# Designing an antibody Fv against a SUI1 domain-containing protein

The target is a SUI1 domain-containing protein from a Marinimicrobia bacterium, possibly just one domain of it. The site is largely helical, mixes charged and nonpolar side chains, and includes a stretch near the N-terminus.

Target sequence: MEEIPNREQNLRIHLDRKVGGKVLTVIRGYRGTSERLKELGKYLRSSCSTGGSVKNNEILIQGNFREKVRDLLQTKGYQAKLSGG

Starting Fv: VH: QVQLVQSGAEVKKPGASVKVSCKASGYDINKYLISWVRQAPGQGIEWMGWIIARYDVANYAQKVQGRVTMTTDRSTSTAYMDLRSLRSDDTAVYYCARAGLFSSGSESPLDRIDVWGQGTTVTVSS VL: DVVMTQSPLSLPVTLGQPASISCRSSQSYDPEYGNTSLNWFQQRPGQSPRRLIYKISNRDSGVPDRFSGSGSGTDFTLKISRVEAEDVGFYYCMQAYLGLQTFGGGTKVEIK

Structure prediction before any mutation:
């Protein structure tokens, strides 16, 4: 479970549509510790002023924040792309 | 030409607030960060925080957390730093500075401070 | 947290002689960006800082070639090959780490 620099990560940002019309922004493809992933999830939740969770090595953010999340991840050095376009 | 022009000097009493402005010209404020630092008389440079204008997302230094709010007005290309509950040790010259927003190679965008404002002297005295 | 240590704190030099300023970082690795970078700023008396060196060794536009930067890991150096009167002032190193910007304590360069 080795840490790698953010610039070597290749994250994918998806929209998942849930029952009842709810939408999640989902960040996939993280390679590293679950502690670092949870901290990143906290940062993204707080930055978007919304709820979410980290599970199954993915960050889930309530709402449609694909572009904002991509840009925020890029400011932290991640390679991040919108997926499912 | 890229410029950051700050508001004028302020004299405040302990317990008051100060709001320093930083007007950006010559570039798109939505493509960069604005970093705020201060320099007390005869002292070194102390980082206070930064803000991403496009999203109004800020990160504050621990020492000033809870007393500072950084904002932008994108329609006027102006960043603001509002420091509350002033104390005499907040006496300093306050600077805004432009930093990068996205990484370039192995370098943090925060390493790319390239333009500074002229500074705003804030004096806090009873 | 990063600690940036500059030495010397005060550097009196004779005009035309070389000057060397050291900066040491407590961190050589940034989990966000890998190896850390380093920047040097000059602050002349009564002026705002200006960038001299970025990415360890690259001179900013308009910076005279008597300024050079070097180093790696945690140890970095700013050199002035021949000090001129206009070089009087303070010099600061700066490094980003985990979303924070940390400046060294500064080095005062003055003519003796």
């Amino acid at each position: 479970m080795e840490e790698i620099p953010n610039r070597e990560q290749n994250l994918r940002i998806h929209l998942d549509r849930k029952v009842g019309g709810k939408v999640l922004t989902v960040i996939r493809g993280y390679r590293g510790t679950s502690e670092r992933l949870k901290e990143l999830g906290k940062y993204l939740r707080s930055s978007c002023s919304t709820g979410g969770s980290v599970k199954n090595n993915e960050i889930l953010i309530q709402g449609n924040f694909r572009e904002k999340v991509r840009d925020l991840l890029q400011t932290k050095g991640y390679q991040a792309k919108l997926s499912g376009g | 030409q890229v410029q950051l022009v700050q508001s004028g000097a302020e004299v405040k009493k302990p317990g008051a607030s100060v709001k320093v402005s930083c007007k950006a010209s010559g570039y798109d404020i939505n493509k960069y960060l604005i970093s705020w630092v201060r320099q007390a008389p005869g002292q070194g440079i102390e980082w206070m925080g930064w803000i991403i204008a496009r999203y109004d997302v800020a990160n504050y230094a621990q020492k000033v957390q809870g007393r500072v709010t950084m904002t932008t007005d994108r329609s006027t290309s102006t960043a603001y730093m509002d420091l509350r509950s002033l104390r005499s040790d907040d006496t300093a010259v306050y600077y805004c500075a432009r930093a990068g927003l996205f990484s370039s190679g192995s370098e943090s965008p925060l390493d790319r401070i390239d333009v500074w404002g002229q500074g705003t002297t804030v004096t806090v005295s009873s | 947290d990063v600690v940036m240590t500059q030495s010397p704190l005060s550097l009196p030099v004779t005009l035309g002689q070389p000057a060397s300023i050291s900066c040491r970082s407590s961190q050589s690795y940034d989990p966000e960006y890998g190896n850390t970078s380093l920047n040097w700023f000059q602050q002349r008396p009564g002026q705002s800082p200006r960038r001299l060196i970025y990415k360890i060794s690259n001179r900013d536009s308009g910076v005279p070639d008597r300024f050079s930067g070097s180093g790696s890991g945690t140890d970095f150096t700013l050199k002035i090959s021949r000090v001129e009167a206009e070089d009087v002032g303070f010099y600061y190193c700066m490094q980003a780490y985990l979303g924070l910007q940390t400046f060294g304590g500064g080095t005062k360069v003055e003519i003796k």

Binder residues are marked HC (heavy chain) or LC (light chain) and numbered sequentially along each chain, not by an antibody scheme. Initially, HC Y55, V57 and F102 rest against the target helix carrying K68, D71 and L72, while LC E32 pairs backbone to backbone with target N6.

All structures and effects come from a prediction model and may not reflect real binding. Each trial changes the reference, meaning the best design so far.

## 1. HC V57D

HC V57D replaces a CDR-H2 valine that lies against target L72. Against the reference, it is predicted to leave a much poorer binder. No reliable pose emerges, probably because a carboxylate is costly to bury beside leucine.

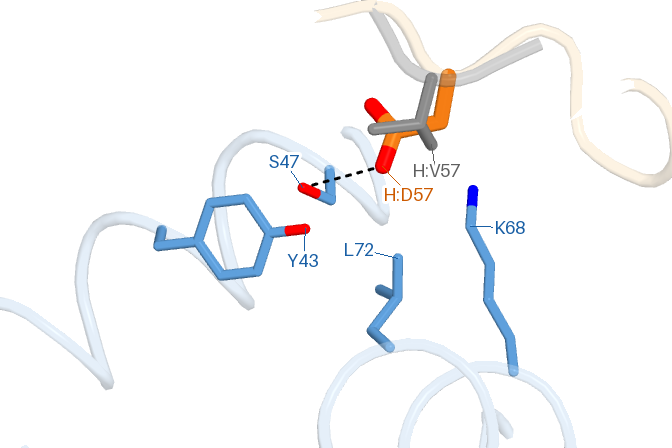
HC V57D near target Y43, S47, K68 and L72, with the old side chain gray, the new one orange and target residues blue. Only one of the repeated predictions is pictured each time, with dashes for its possible hydrogen bonds; the text counts only contacts that most of the models share.

## 2. HC G100P

HC G100, in CDR-H3, has no consistent target contact. If proline is introduced here, binding is expected to improve, and this design becomes the reference. Proline makes no consistent contact either, but HC R54 gains a salt bridge with target D71. The ring may help indirectly by restricting the loop's backbone.

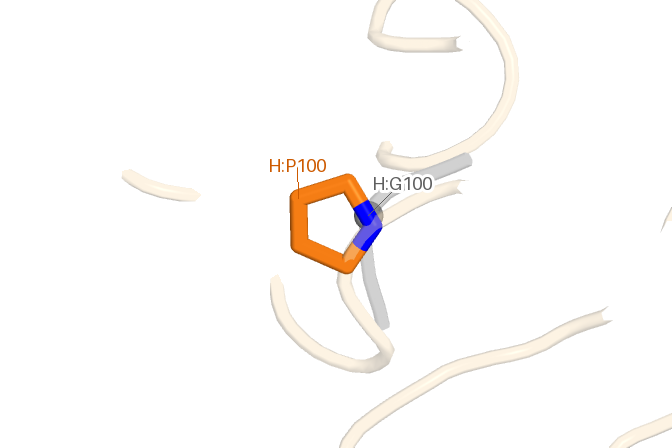
HC G100P, with no target residue close enough to draw.

## 3. HC I52N

HC I52N alters a CDR-H2 residue that only grazes target Y43, L72 and T75. In predicted binding, it is a large step backward. The model cannot place the variant with confidence. Isoleucine may complete a nonpolar patch or support its own loop, roles that suit an amide poorly.

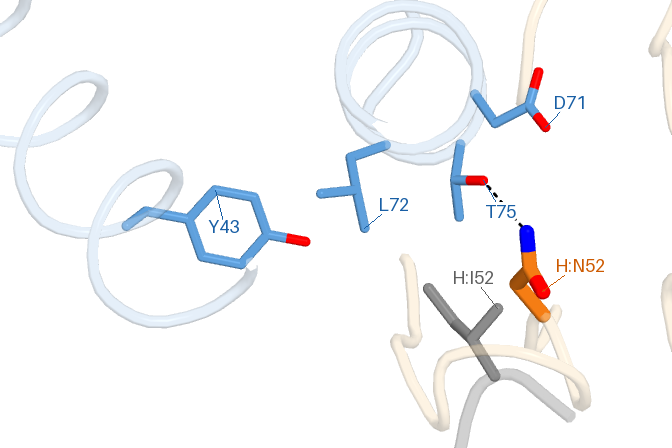
HC I52N near target Y43, D71, L72 and T75.

## 4. HC L101V

HC L101, in CDR-H3, sits against target T75 and hydrogen-bonds to it through the backbone. Modeled as valine, it appears to impair binding severely. No dependable pose remains. Valine is shorter and branches next to the backbone, which may cost reach or distort the loop.

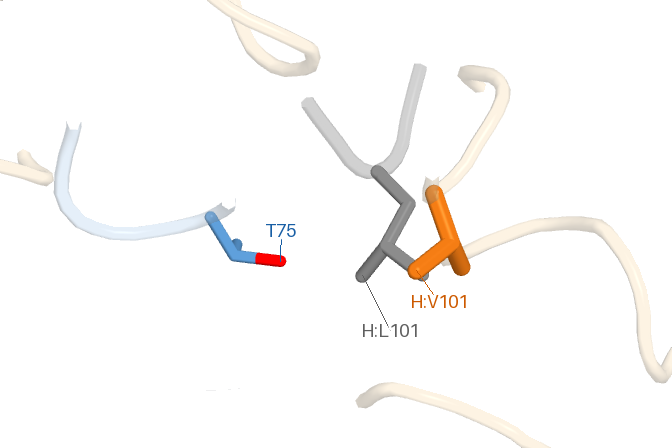
HC L101V beside target T75.

## 5. HC R54W

HC R54, in CDR-H2, forms a salt bridge with target D71. For the R54W variant, predicted affinity falls sharply. Its placement is uncertain, plausibly because a bulky neutral ring cannot replace the charge pairing.

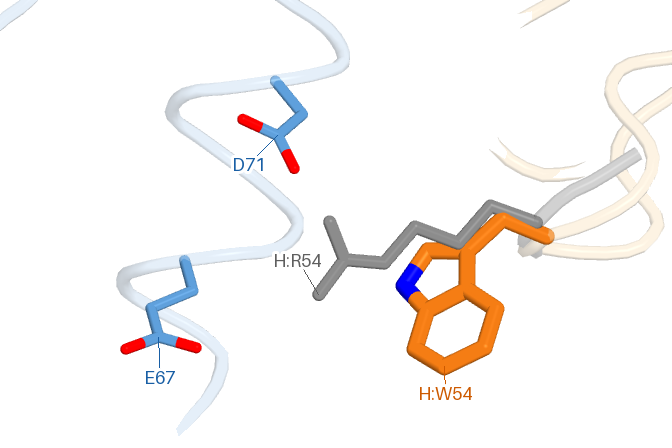
HC R54W near target E67 and D71.

## 6. HC L101Y

HC L101Y puts an aromatic ring in place of the leucine against target T75. It is predicted to leave a poorer binder than the reference. The backbone hydrogen bond to T75 survives but the packing does not, although LC P31 gains a backbone pairing with target N6. The ring may fit this pose less well than leucine.

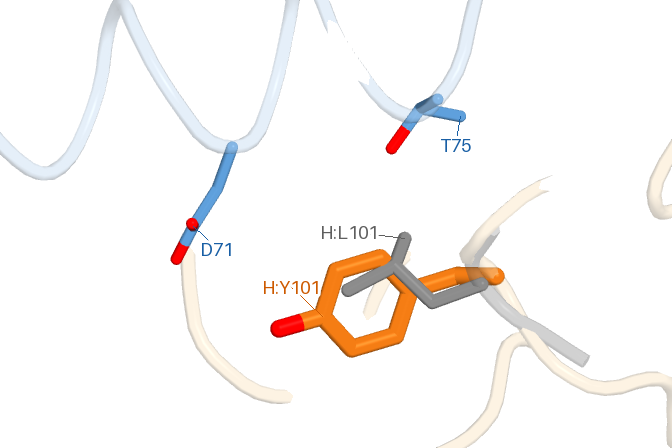
HC L101Y near target D71 and T75.

## 7. HC Y55G

HC Y55, in CDR-H2, lies against target K68 and D71 and hydrogen-bonds to D71. If it becomes glycine, binding is expected to weaken greatly. The model finds no convincing pose. Removing the side chain likely costs both a broad contact surface and a polar anchor.

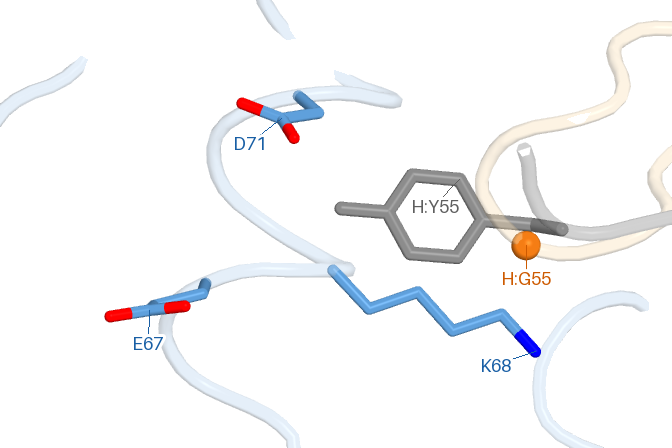
HC Y55G laid onto the earlier design's pose, with target E67, K68 and D71.

## 8. LC E32D

LC E32, in CDR-L1, touches target N6, pairs with its backbone and forms a salt bridge with target K76. In computed binding, E32D is a step backward. Aspartate keeps the charge but holds no consistent contact, suggesting it is too short. Elsewhere, HC R54 trades target D71 for E67, among other rearrangements.

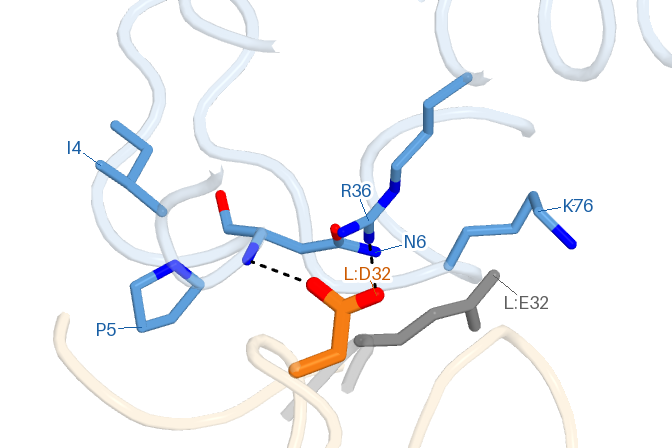
LC E32D near target I4, P5, N6, R36 and K76.

## 9. HC V57A

HC V57 contacts target S47 and L72 in the current reference. Modeling V57A appears to impair binding heavily, and no trustworthy pose results. Together with V57D, this suggests that the position needs enough nonpolar bulk to fill the space, and that avoiding charge is insufficient.

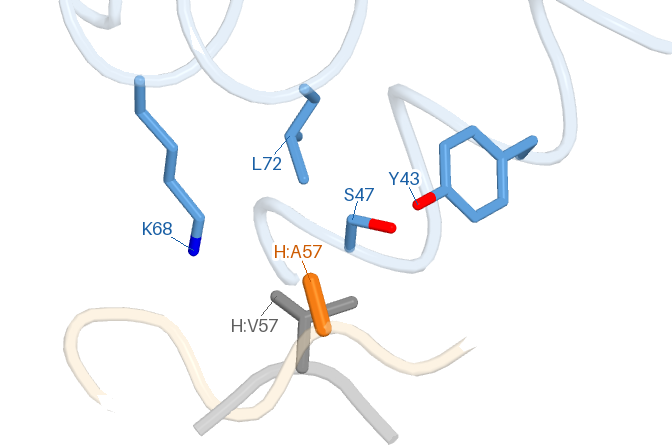
HC V57A near target Y43, S47, K68 and L72.

## 10. HC D56E

HC D56, in CDR-H2, makes no lasting target contact. For the D56E variant, predicted affinity falls. Glutamate makes none either, while HC F102 loses target Q74 and LC Y33 loses target T75 and G77. Local contacts do not explain this, though a change in loop shape might.

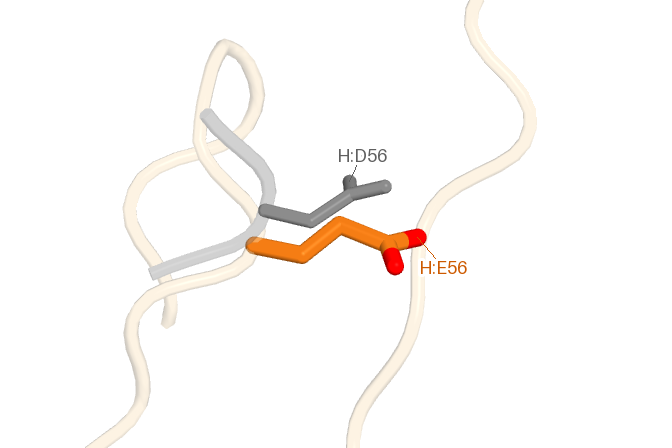
HC D56E, with no target residue near enough to show.

## 11. HC P109R

HC P109R replaces a CDR-H3 proline that just brushes target T75. Against the reference, it is predicted to leave a far poorer binder. The complex cannot be modeled reliably. The loop may depend on proline's rigidity or lack room for a long, charged side chain.

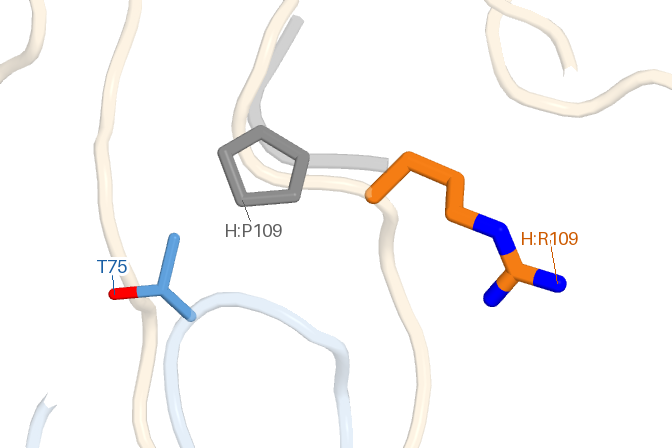
HC P109R laid onto the earlier design's pose, with target T75.

## 12. HC S106V

HC S106, in CDR-H3, has marginal contact with target R7. If valine is introduced, binding is expected to weaken. The pose shifts and valine only skims target Q79. HC R54 swaps target D71 for E67, HC F102 also leaves D71, and HC W50 and P109 gain packing. A small polar residue may suit this loop position better.

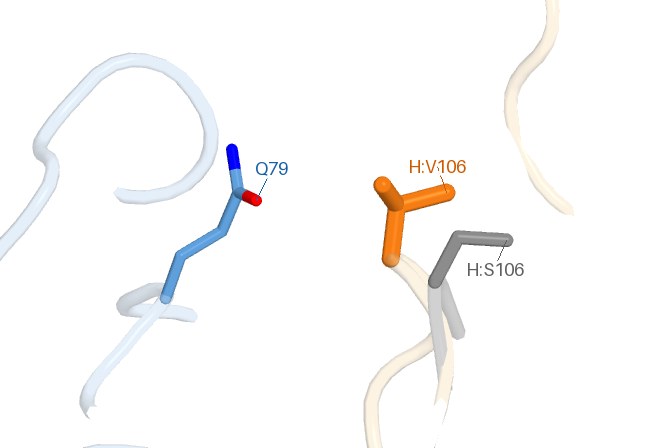
HC S106V and target Q79, with the old binder laid onto the new pose.

## 13. HC F102R

HC F102, in CDR-H3, rests on target D71 and Q74. In predicted binding, F102R is an improvement, and it is carried into the reference.

The pose shifts, leaving arginine only lightly touching Q74. HC W50 settles on target T75, HC R54 gains a salt bridge with target E67, and the HC S103 backbone hydrogen-bonds to Q74. HC L101 loses its packing on T75, and LC E32 lets go of target N6. Arginine may suit the acidic surroundings, but the contacts leave the cause unclear: the W50 and R54 gains also occur in trials 8 and 12.

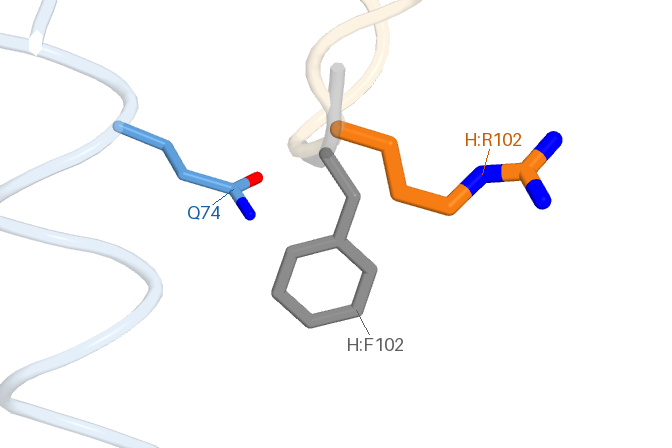
HC F102R and target Q74, with the old binder laid onto the new pose.

## 14. HC L101F

HC L101 now only grazes target D71 and T75. Modeled as phenylalanine, it appears to impair binding. Yet the ring lies against both, its backbone hydrogen-bonds to T75, and HC R102 gains a salt bridge with D71. These added contacts do not account for the loss.

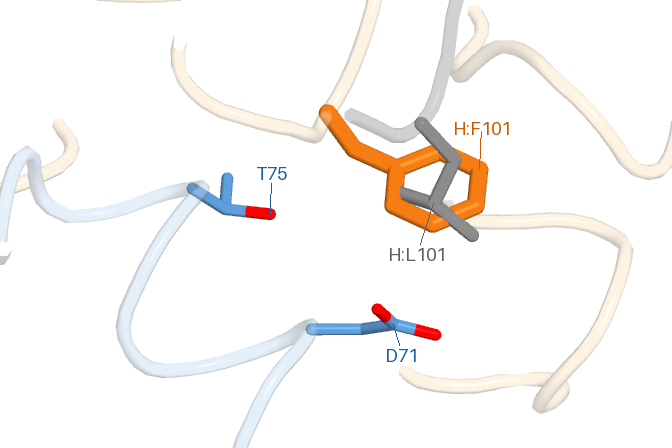
HC L101F near target D71 and T75.

## 15. LC L98D

LC L98, in CDR-L3, leans on target N6. For the L98D variant, predicted affinity rises substantially, making it the new reference.

Aspartate hydrogen-bonds to N6, forms salt bridges with target R36 and K76, and adds a backbone hydrogen bond to K76. LC T36 gains a hydrogen bond to target R7, while HC S103 loses its bond to target Q74. The likely reason is that a carboxylate complements a basic, polar patch whose charges leucine cannot satisfy.

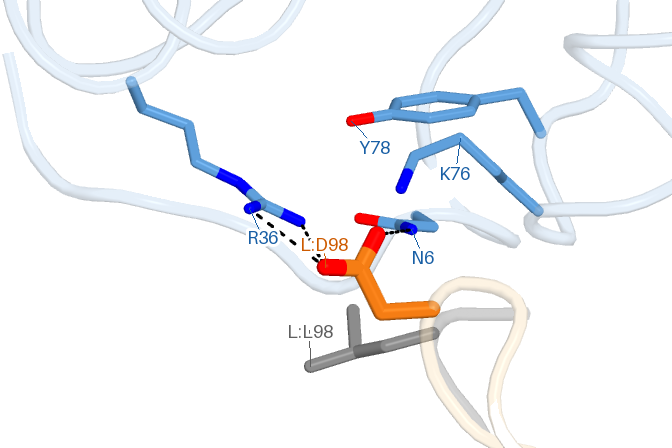
LC L98D near target N6, R36, K76 and Y78.

## 16. HC L101R

In this reference, HC L101 sits against target D71. L101R is predicted to leave binding about unchanged, so the reference stays. Arginine forms a salt bridge with D71 but lies near the like-charged target R70, and HC R54 loses its bridges to target E67 and D71. The gains and losses may cancel.

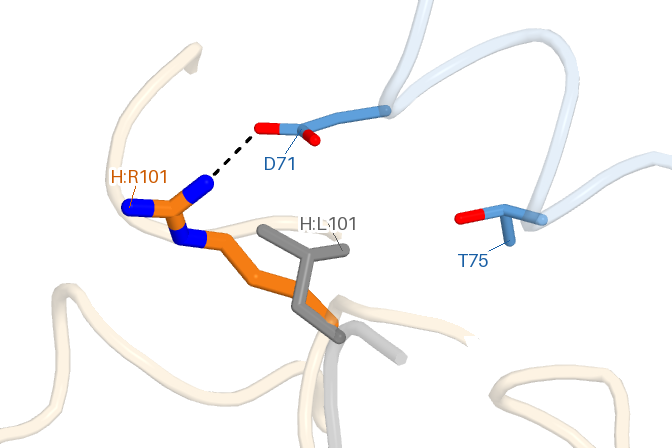
HC L101R near target D71 and T75.

## 17. HC L101F

HC L101F again replaces the leucine beside target D71, now with LC D98 present. If it is introduced, binding is expected to stay about the same, and leucine is kept. Phenylalanine retains the D71 contact and adds a backbone hydrogen bond to target T75, but HC R54 loses its salt bridges. The contrast with trial 14 suggests that a change's effect depends on the rest of the interface.

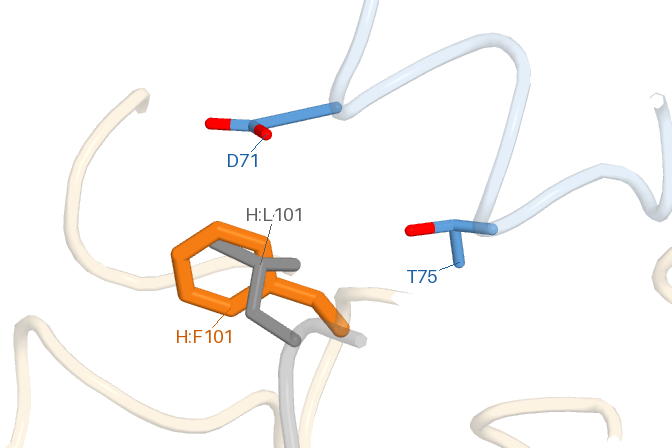
HC L101F in the LC D98 background, near target D71 and T75.

## What the predictions favor

The best design combines HC G100P, HC F102R and LC L98D. It has a confidently modeled interface and is predicted to bind far better than the start.

Final Fv: VH: QVQLVQSGAEVKKPGASVKVSCKASGYDINKYLISWVRQAPGQGIEWMGWIIARYDVANYAQKVQGRVTMTTDRSTSTAYMDLRSLRSDDTAVYYCARAPLRSSGSESPLDRIDVWGQGTTVTVSS VL: DVVMTQSPLSLPVTLGQPASISCRSSQSYDPEYGNTSLNWFQQRPGQSPRRLIYKISNRDSGVPDRFSGSGSGTDFTLKISRVEAEDVGFYYCMQAYDGLQTFGGGTKVEIK

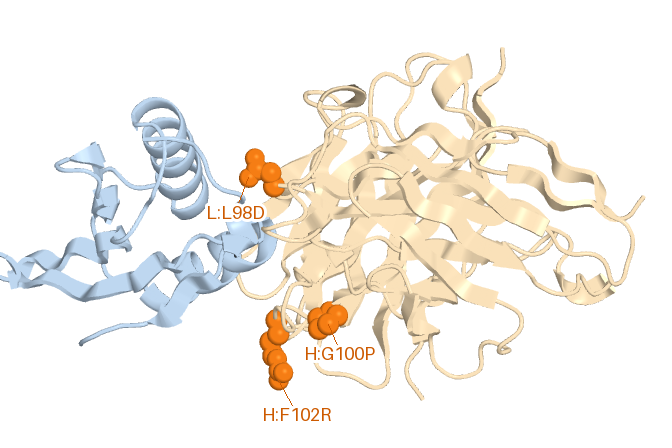
The final complex, with the target pale blue, the binder pale orange and side chains that differ from the start as orange spheres.

The predictions favor matching charge on each side of the site. Aspartate at LC 98 meets target R36, K76 and N6, while arginine at HC 54 pairs with target E67 and D71 despite nearby R70. Between them, the target favors tyrosine at HC 55 against K68 and D71, and valine at HC 57 against L72. HC W50, P109 and L110 cover target T75, while LC Y33 and T36 engage target P5, R7 and E8.

Residues with little direct contact also matter: the model prefers proline at HC 100, arginine at HC 102, isoleucine at HC 52, aspartate at HC 56 and serine at HC 106. No replacement tried improves on leucine at HC 101.

The predictions argue against shrinking HC 55 or 57, putting polar groups at HC 52 or 57, and replacing HC R54 or P109 as tried here. Even swaps that preserve charge, such as LC E32D, can weaken modeled binding, and extra contacts alone do not guarantee a predicted gain.